# Side-chain substitutions in a nanobody against a dirigent protein

The target was a dirigent protein from Mesangiospermae.

Target sequence: MAITQTKLFLFSLIVSSTILTTKSELLSSKREKLTRFRLHVQNIIAGSNATVATVAQASMTNQSATLFGQVAVVDDVVTVDPETSSKNMGRVQGLVAFTSQSEMVLSMSMTFVFTEGKYNGSDLTVMGRNLLSLKVREMPIIGGTGLFRLARGYVRTSTYSSDLKKGLIVLVYDFYVYHY

Starting nanobody, numbered sequentially along the chain: DVQLVESGGGLVQAGGSLRLSCAASGFDFKFFIMYWGRQAPGKGREWVSGIIFDGSDTAYASSVKGRFTISRDNAKNTLYLQMNNLKPEDTALYYCAKLIYWFTGPGGPDDLYYWGQGTQVTVSS

The predicted pose of the binder on its target:
């Protein structure tokens, strides 16, 4: 009895492992494609039309050289070109926080939601560490939906321009997306 | 501790010039938009000028455009305002300011800024 149950248990584990391995091999046999594109984020950080809003802070945030503990929500327009009048491709929405006591670092959880073009109805999620002292910041793509299901890859972002009167910072996002 | 210390004010005749300085400490200066504001006697604070992180973009109130120049030295953590062709209506206490938050909150301009103690500028007729 004990040996028979052990054999059945081991057989079940082997079958389950074989099934999972087979699904993984089928997914890996599909040709992944690399999709590269550039988009711009219209990030309004100040003024009555701001698209970024502080929602929480630590008691120490106002005394912190790095704004440690400040948390904000983001809902920015994404455009094809740097101009605010450029074709709207969707939005980037998420949560950012200053998470370093020694550097200007944003921890970012951001989803690019596409509402135009061939990716309409899909999204990509970027979650990573943004060290603001770098000219170009790299963050991983941790997934997506729709046409970007099972996506992976990375983005490279930099400041393209600013408009102080509008409180606007235009960010460049270069996407390197591996998906099926 | 955040500190903004303004200097360079004084008495000047109309048509003259002054250069204001603001020494900043207690924060990583190069990551903040910096501002000059002023307050004339019996009036609220008014925005004068602003400058982006790296100095690549500047903005001015219409009353000072063409006469005032904002600049910054990120290596010295110092903000400047060059004031030329001064007029009696420029008489005010001049403040340097930074945003309290890197992102805007729901409040008004004074709620969004840390202000220095100010330096007095007096322009005689």
């Amino acid at each position: 009895m004990a040996i028979t149950q052990t054999k059945l248990f081991l057989f079940s584990l082997i079958v389950s492992s074989t099934i999972l391995t087979t699904k993984s091999e089928l997914l890996s046999s599909k040709r992944e494609k690399l999709t590269r594109f550039r988009l711009h984020v219209q990030n309004i950080i100040a003024g009555s039309n701001a698209t970024v809003a502080t929602v929480a802070q630590a008691s120490m945030t106002n005394q912190s050289a790095t704004l440690f503990g400040q948390v904000a929500v983001v809902d920015d327009v994404v455009t094809v070109d740097p101009e605010t009048s450029s074709k709207n491709m969707g939005r980037v929405q998420g949560l950012v926080a200053f998470t370093s006591q020694s550097e200007m670092v944003l921890s970012m959880s951001m989803t690019f939601v596409f509402t135009e073009g061939k990716y309409n109805g899909s999204d990509l999620t970027v979650m990573g560490r943004n060290l603001l002292s770098l000219k170009v910041r790299e963050m991983p793509i941790i997934g997506g939906t729709g046409l970007f299901r099972l996506a992976r890859g990375y983005v490279r972002t930099s400041t393209y321009s600013s408009d102080l009167k509008k409180g606007l910072i235009v960010l460049v996002y270069d996407f390197y997306v591996y998906h099926y | 501790d955040v500190q903004l210390v303004e200097s360079g004010g004084g008495l000047v005749q109309a048509g003259g010039s002054l250069r204001l300085s603001c020494a900043a400490s207690g924060f990583d200066f190069k990551f903040f938009i910096m501002y000059w504001g002023r307050q004339a006697p019996g009036k609220g604070r008014e925005w004068v000028s602003g400058i982006i992180f790296d100095g690549s973009d500047t903005a001015y109130a219409s009353s000072v455009k063409g006469r005032f120049t904002i600049s910054r030295d990120n290596a010295k953590n110092t903000l400047y305002l060059q004031m030329n062709n001064l007029k009696p209506e420029d008489t005010a206490l001049y403040y340097c300011a930074k945003l309290i938050y890197w992102f805007t909150g729901p409040g008004g301009p004074d709620d969004l800024y840390y202000w220095g103690q100010g330096t007095q500028v007096t322009v005689s007729s």

All structures and effects on binding were computed, and none was tested by experiment.

## CDR2 and the target surface around Leu164

The first mutant, with leucine in place of Ile52 in the nanobody's CDR2, was predicted to bind more weakly. Ile52 had rested against target Ser162, whereas the mutant could not be placed reliably on the target. Since the two side chains are isomers, shape probably mattered here.

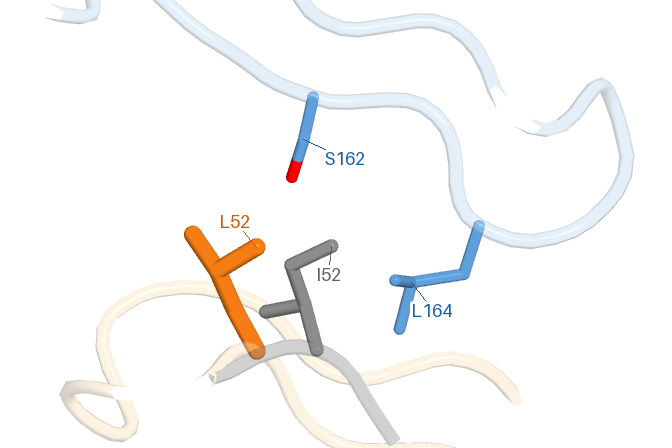
Leucine in place of Ile52 near target Ser162 and Leu164, with the old side chain gray, the new one orange and target residues blue. Only one of the repeated predictions is pictured each time, with dashes for its possible hydrogen bonds; the text counts only contacts that most of the models share.

Isoleucine in place of Asp57 gave a predicted loss. The aspartate had hydrogen-bonded to the backbone of target Leu164, although it lay near the like charge of target Asp163. An isoleucine side chain cannot form that bond, and no dependable complex emerged.

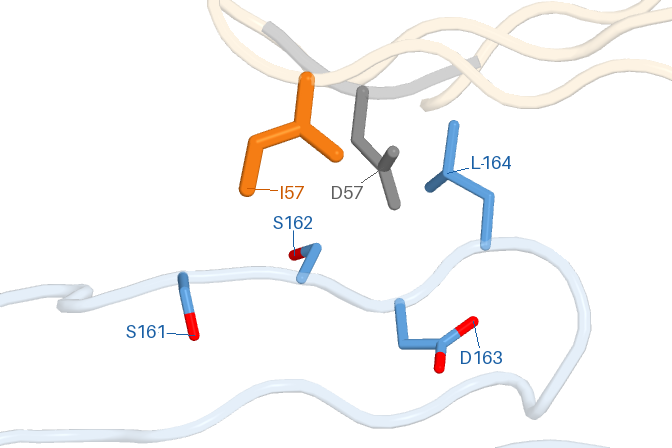
Isoleucine in place of Asp57, with target Ser162, Asp163 and Leu164.

With glycine in place of Asp57, predicted affinity also fell, and the binding mode was again uncertain. Both substitutions removed the charge, suggesting that the aspartate's polar interactions outweighed any repulsion.

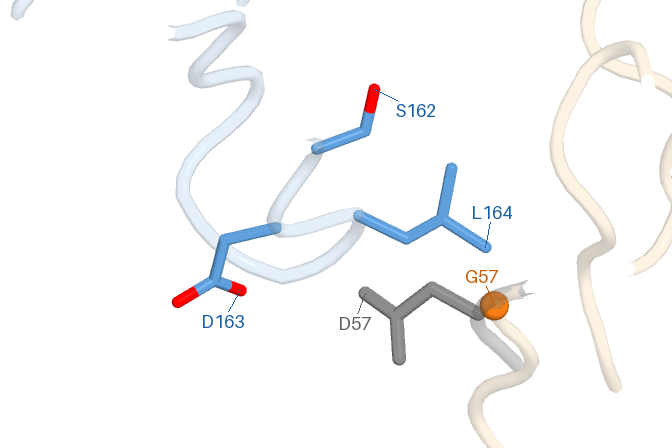
Glycine in place of Asp57, with target Ser162, Asp163 and Leu164.

Tryptophan in place of Phe53 was predicted to be beneficial, and this mutant became the baseline for comparison. Both rings lay against target Ile169, which the larger indole may have covered better. The gain came despite the loss of a hydrogen bond between binder Tyr101 and target Gln57.

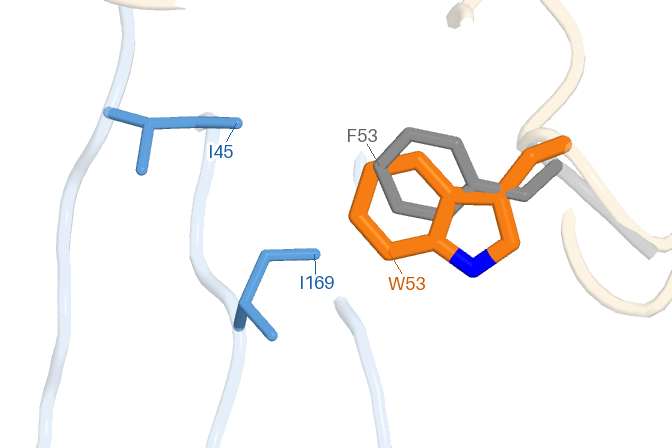
Tryptophan in place of Phe53, with target Ile45 and Ile169.

## CDR3 and CDR1 on the target's strands and loops

Proline in place of Tyr101, in CDR3, caused a large predicted loss. The tyrosine had lain across target strand residues Thr54, Gln57 and Gln70, and the mutant had no well-defined binding mode. Besides removing the aromatic ring, proline may have distorted the loop.

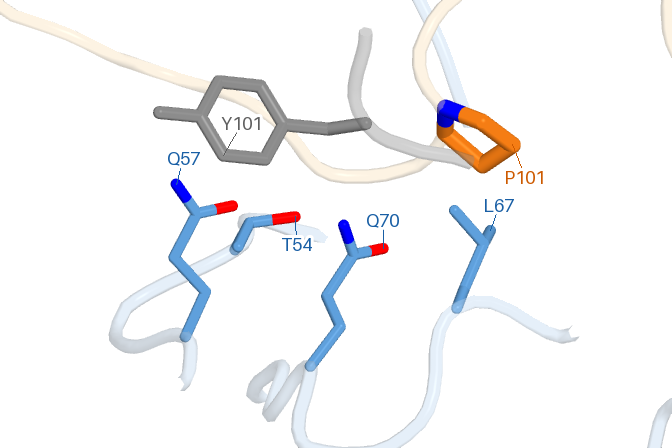
Proline in place of Tyr101, overlaid on the earlier design's pose, with target Thr54, Gln57 and Gln70.

Methionine in place of Leu99 improved predicted binding and was carried forward. Leucine had made no consistent contact with the target, and methionine only grazed target Ala46. Binder Trp53 also gained contact with target Ile45, so the benefit may have been indirect.

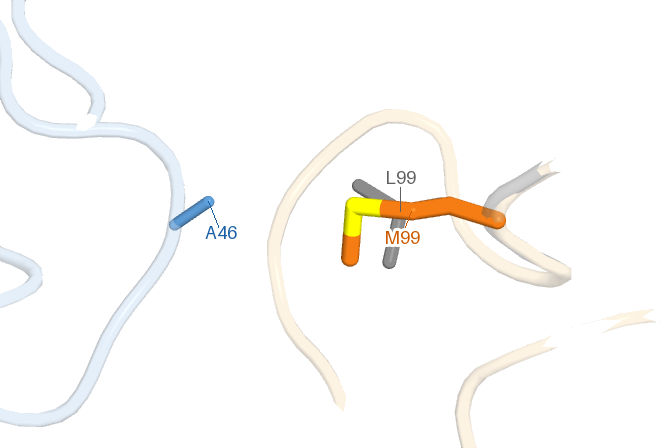
Methionine in place of Leu99, with target Ala46.

With tyrosine in place of Trp102, predicted affinity fell sharply. Tyrosine kept the contacts with target Leu67, Phe98 and Met104 and the backbone hydrogen bond to target Gln70. It did not reach target Leu132, however, and binder Trp53 parted from target Ile45. Poorer coverage of these nonpolar residues may have outweighed new packing by binder Ile52 and Met99.

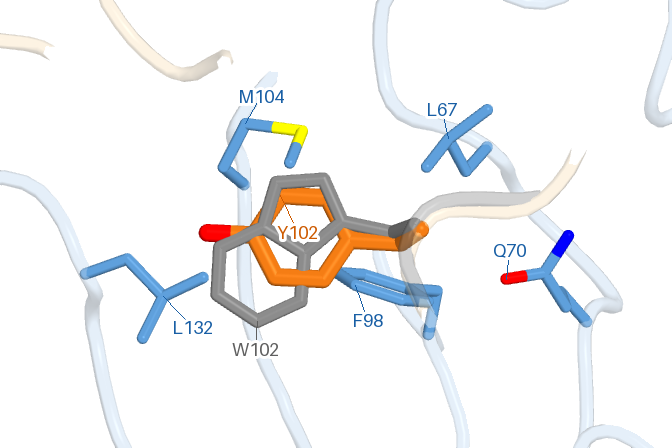
Tyrosine in place of Trp102, with target Leu67, Phe98, Met104 and Leu132.

Asparagine in place of Phe103 was predicted to be strongly deleterious. The phenyl ring had occupied a hydrophobic patch formed by target Ile45, Val52, Ala72, Val96 and Leu106, while its backbone bonded to target Thr54. The mutant yielded no credible complex, plausibly because a small amide suits such a surface poorly.

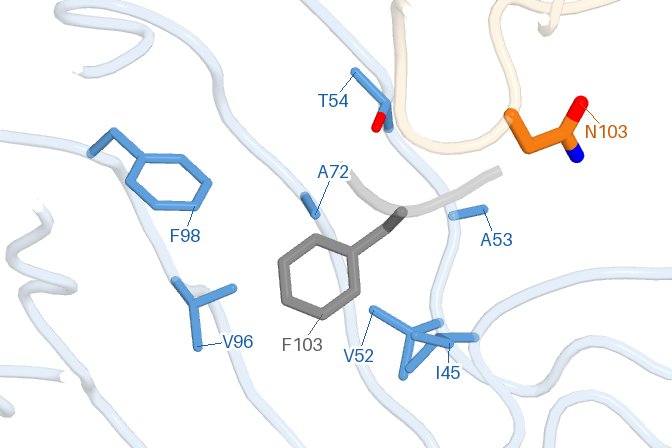
Asparagine in place of Phe103, overlaid on the earlier design's pose, with target Ile45, Val52, Ala72 and Val96.

A mutant combining leucine in place of Asp28, asparagine in place of Tyr101 and tyrosine in place of Trp102 was predicted to bind more tightly and became the baseline. In CDR1, Asp28 had only brushed target Ala65, whereas Leu28 settled against target Ala65 and Met104, both suitable partners for a nonpolar side chain. Asn101 kept the contacts with target Thr54 and Gln70 and added a hydrogen bond to the latter. Tyr102 now reproduced the tryptophan's contacts, including target Leu132.

Elsewhere, binder Trp47 and Tyr60 engaged target Lys165, and binder Asp57 left target Asp163 and bonded to target Ser162, while binder Ile52 and Trp53 lost some packing. No single substitution could be credited, and the earlier loss with Tyr102 alone suggested that its effect depended on its companions.

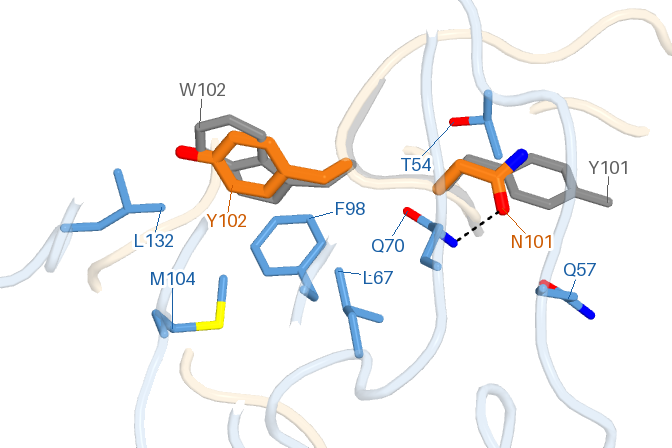
Tyrosine in place of Trp102 and asparagine in place of Tyr101, with target Thr54, Gln70, Met104 and Leu132.

Leucine in place of Asn101 reduced predicted binding. It retained the packing against target Thr54 and Gln70 and reached target Gln57, but could not hydrogen-bond to Gln70. That bond may have been worth more than the added surface, although binder Leu28 and Trp47 also lost contacts.

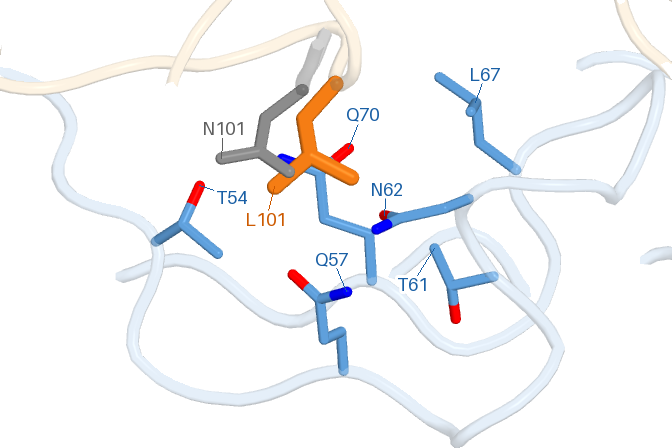
Leucine in place of Asn101, with target Thr54, Gln57 and Gln70.

## The hydrophobic patch and the target's Ile45 loop

Methionine in place of Phe103 was predicted to be deleterious. Contacts with target Val52 and Val96 and the backbone bond to target Thr54 survived, but those with target Ile45, Ala72 and Leu106 did not. A narrow, flexible chain apparently filled the patch less well than a ring.

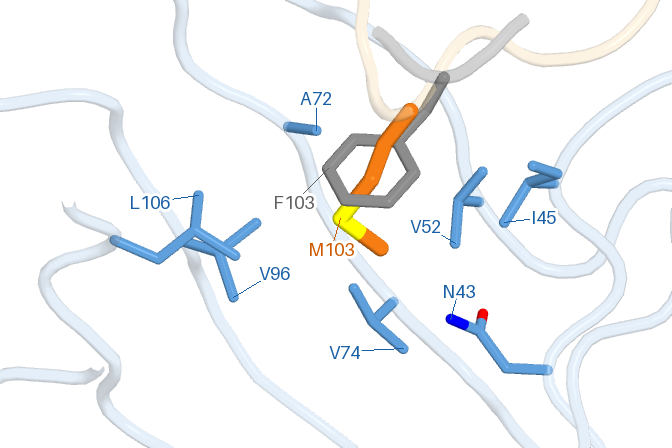
Methionine in place of Phe103, with target Ile45, Val52, Ala72, Val96 and Leu106.

Proline in place of Phe103 produced a large predicted loss, and the nanobody had no reliable placement. Proline was probably too short to span the patch, and its constrained backbone may have disrupted the bond to target Thr54.

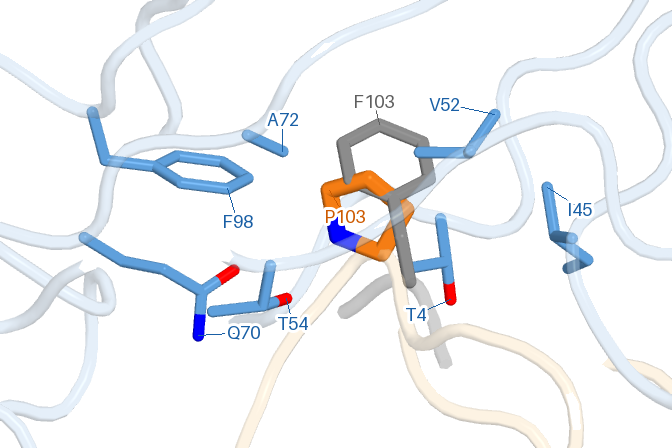
Proline in place of Phe103, with target Ile45, Val52, Thr54 and Ala72.

With proline in place of Thr104, predicted affinity fell. Threonine had formed backbone-to-backbone hydrogen bonds with target Ile45 and Thr54. Proline, which lacks an amide hydrogen, kept only the latter and exchanged contact with target Ala46 for Val52. Binder Phe103 also lost target Ile45, suggesting a looser hold on this loop.

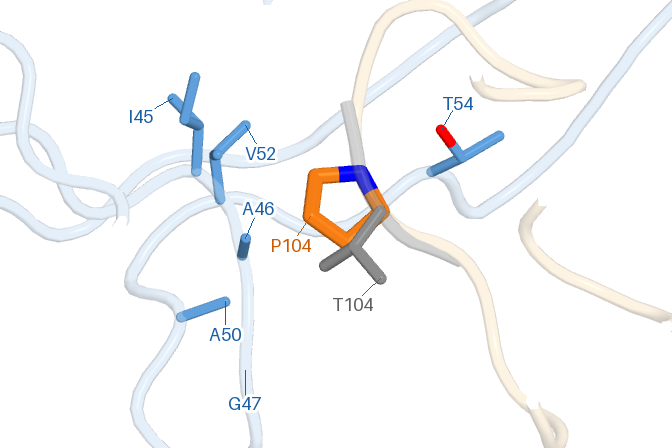
Proline in place of Thr104, with target Ile45, Ala46, Val52 and Thr54.

## Contacts across the three CDRs

Histidine in place of Ile52 was predicted to weaken binding greatly. In this baseline, isoleucine only skimmed target Ser162, Leu164 and Ile169, yet the mutant gave no trustworthy complex. Such light contacts did not explain the loss, although both mutants at this position were consistent with a need for isoleucine's shape.

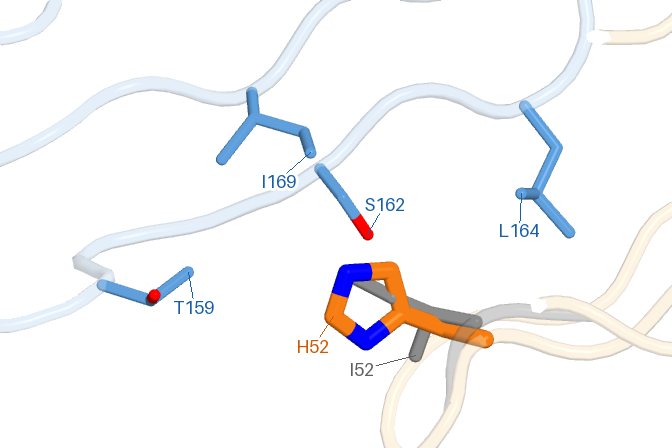
Histidine in place of Ile52, with target Ser162, Leu164 and Ile169.

Together, lysine in place of Leu28, leucine in place of Ile33 and threonine in place of Asn101 sharply reduced predicted binding. The original residues had contacted target Ala65 and Met104, target Leu164, and target Thr54 and Gln70, respectively. The mutant's orientation was unresolved, and the loss could not be assigned to any one substitution.

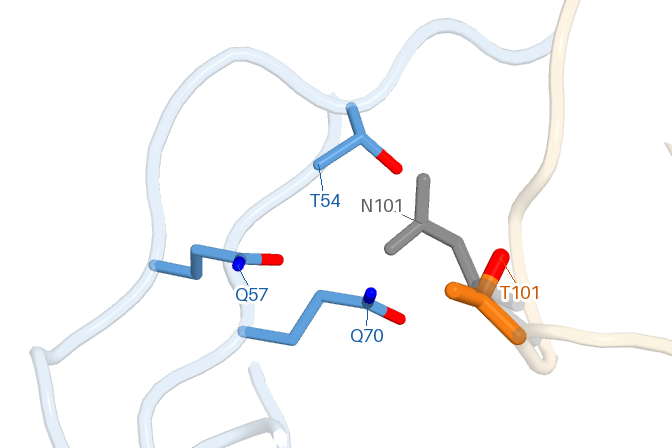
Threonine in place of Asn101, with target Thr54, Gln57 and Gln70.

Arginine in place of Asn101 was predicted to be strongly deleterious. It still touched target Thr54 but lost both packing and hydrogen bonding with target Gln70, and binder Trp47 and Tyr60 released target Lys165. The long, charged chain may have shifted the nanobody, a cost that new contacts by binder Leu28 did not offset.

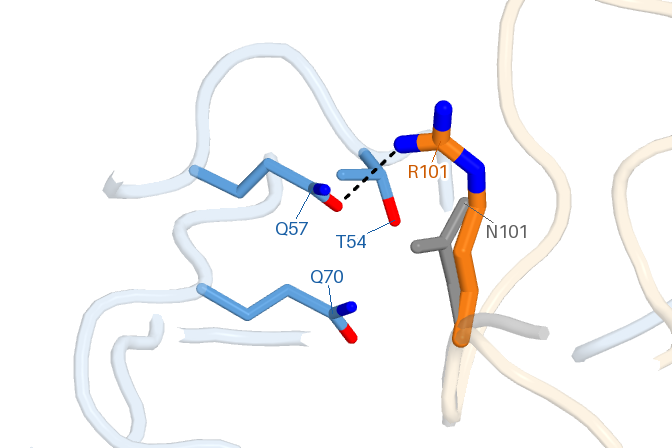
Arginine in place of Asn101, with target Thr54, Gln57 and Gln70.

A mutant with threonine in place of Phe27, leucine in place of Phe103 and alanine in place of Tyr114 was predicted to bind far more weakly. No convincing complex was obtained. Phe27 and Tyr114 had made only glancing contact with target Ala65 and Asn62, respectively, so removing Phe103 from the hydrophobic patch was a plausible cause, though not an isolated one.

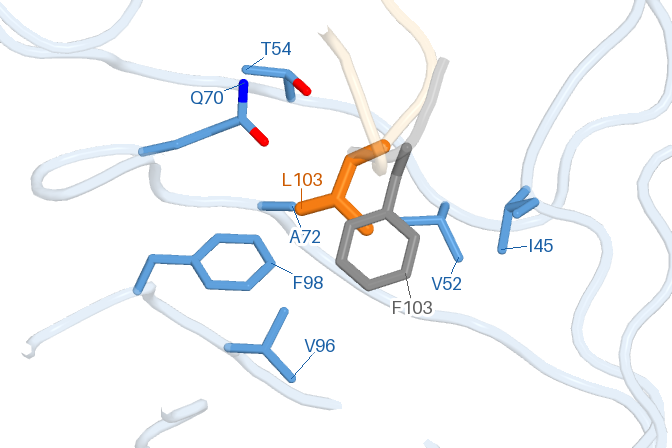
Leucine in place of Phe103, with target Ile45, Val52, Ala72 and Val96.

Valine in place of Met99 gave a predicted gain and was retained. Methionine had by then rested against target Ala46, whereas valine made no lasting target contact. Binder Ile52 regained target Ser162, and binder Asp57 switched its hydrogen bond from that serine to the backbone of target Leu164, again approaching target Asp163. Binder Trp47 and Tyr60 lost target Lys165. These mixed changes did not clearly explain the gain.

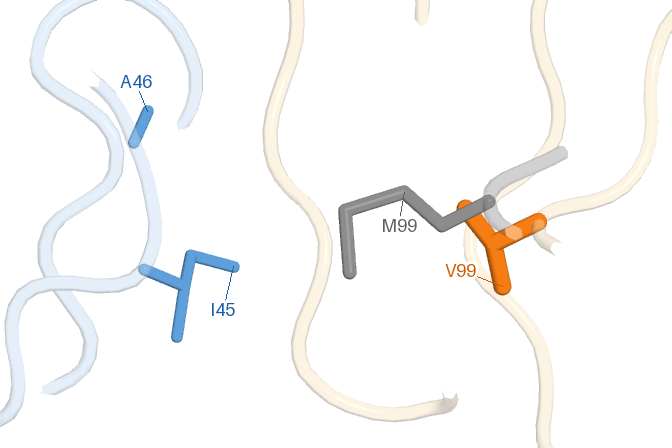
Valine in place of Met99, with target Ile45 and Ala46.

## The interface as a whole

The Val99 mutant was the best design overall and was predicted to bind far more tightly than the starting nanobody. It carried Leu28, Trp53, Val99, Asn101 and Tyr102.

Final sequence: DVQLVESGGGLVQAGGSLRLSCAASGFLFKFFIMYWGRQAPGKGREWVSGIIWDGSDTAYASSVKGRFTISRDNAKNTLYLQMNNLKPEDTALYYCAKVINYFTGPGGPDDLYYWGQGTQVTVSS

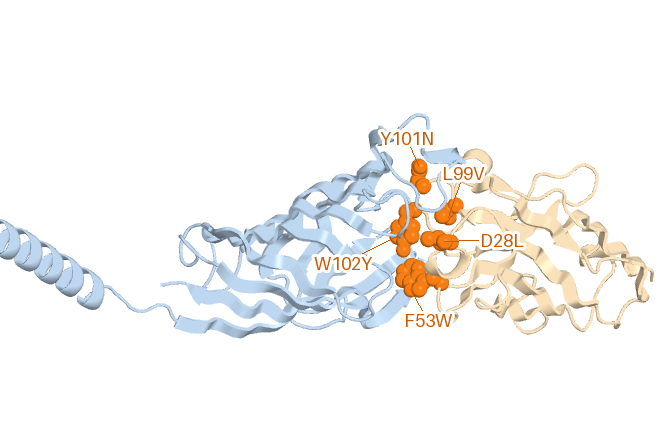
The whole final complex, with the target pale blue, the binder pale orange and side chains that differ from the start as orange spheres.

The predictions favored a binder that covered the target's nonpolar surfaces with aromatic rings: Phe103 against target Ile45, Val52, Ala72 and Val96, Trp53 against target Ile169, and a ring at position 102 that reached target Leu132. Tyrosine served there only in the company of Leu28 and Asn101. Around these rings, the models preferred a compact hydrogen-bonding residue at binder position 101 for target Gln70, aspartate at 57, isoleucine at 52 and valine at 99. They disfavored proline at 101, 103 or 104, every tested replacement of Phe103, leucine or arginine at 101, and removal of Asp57 despite the like charge beside it.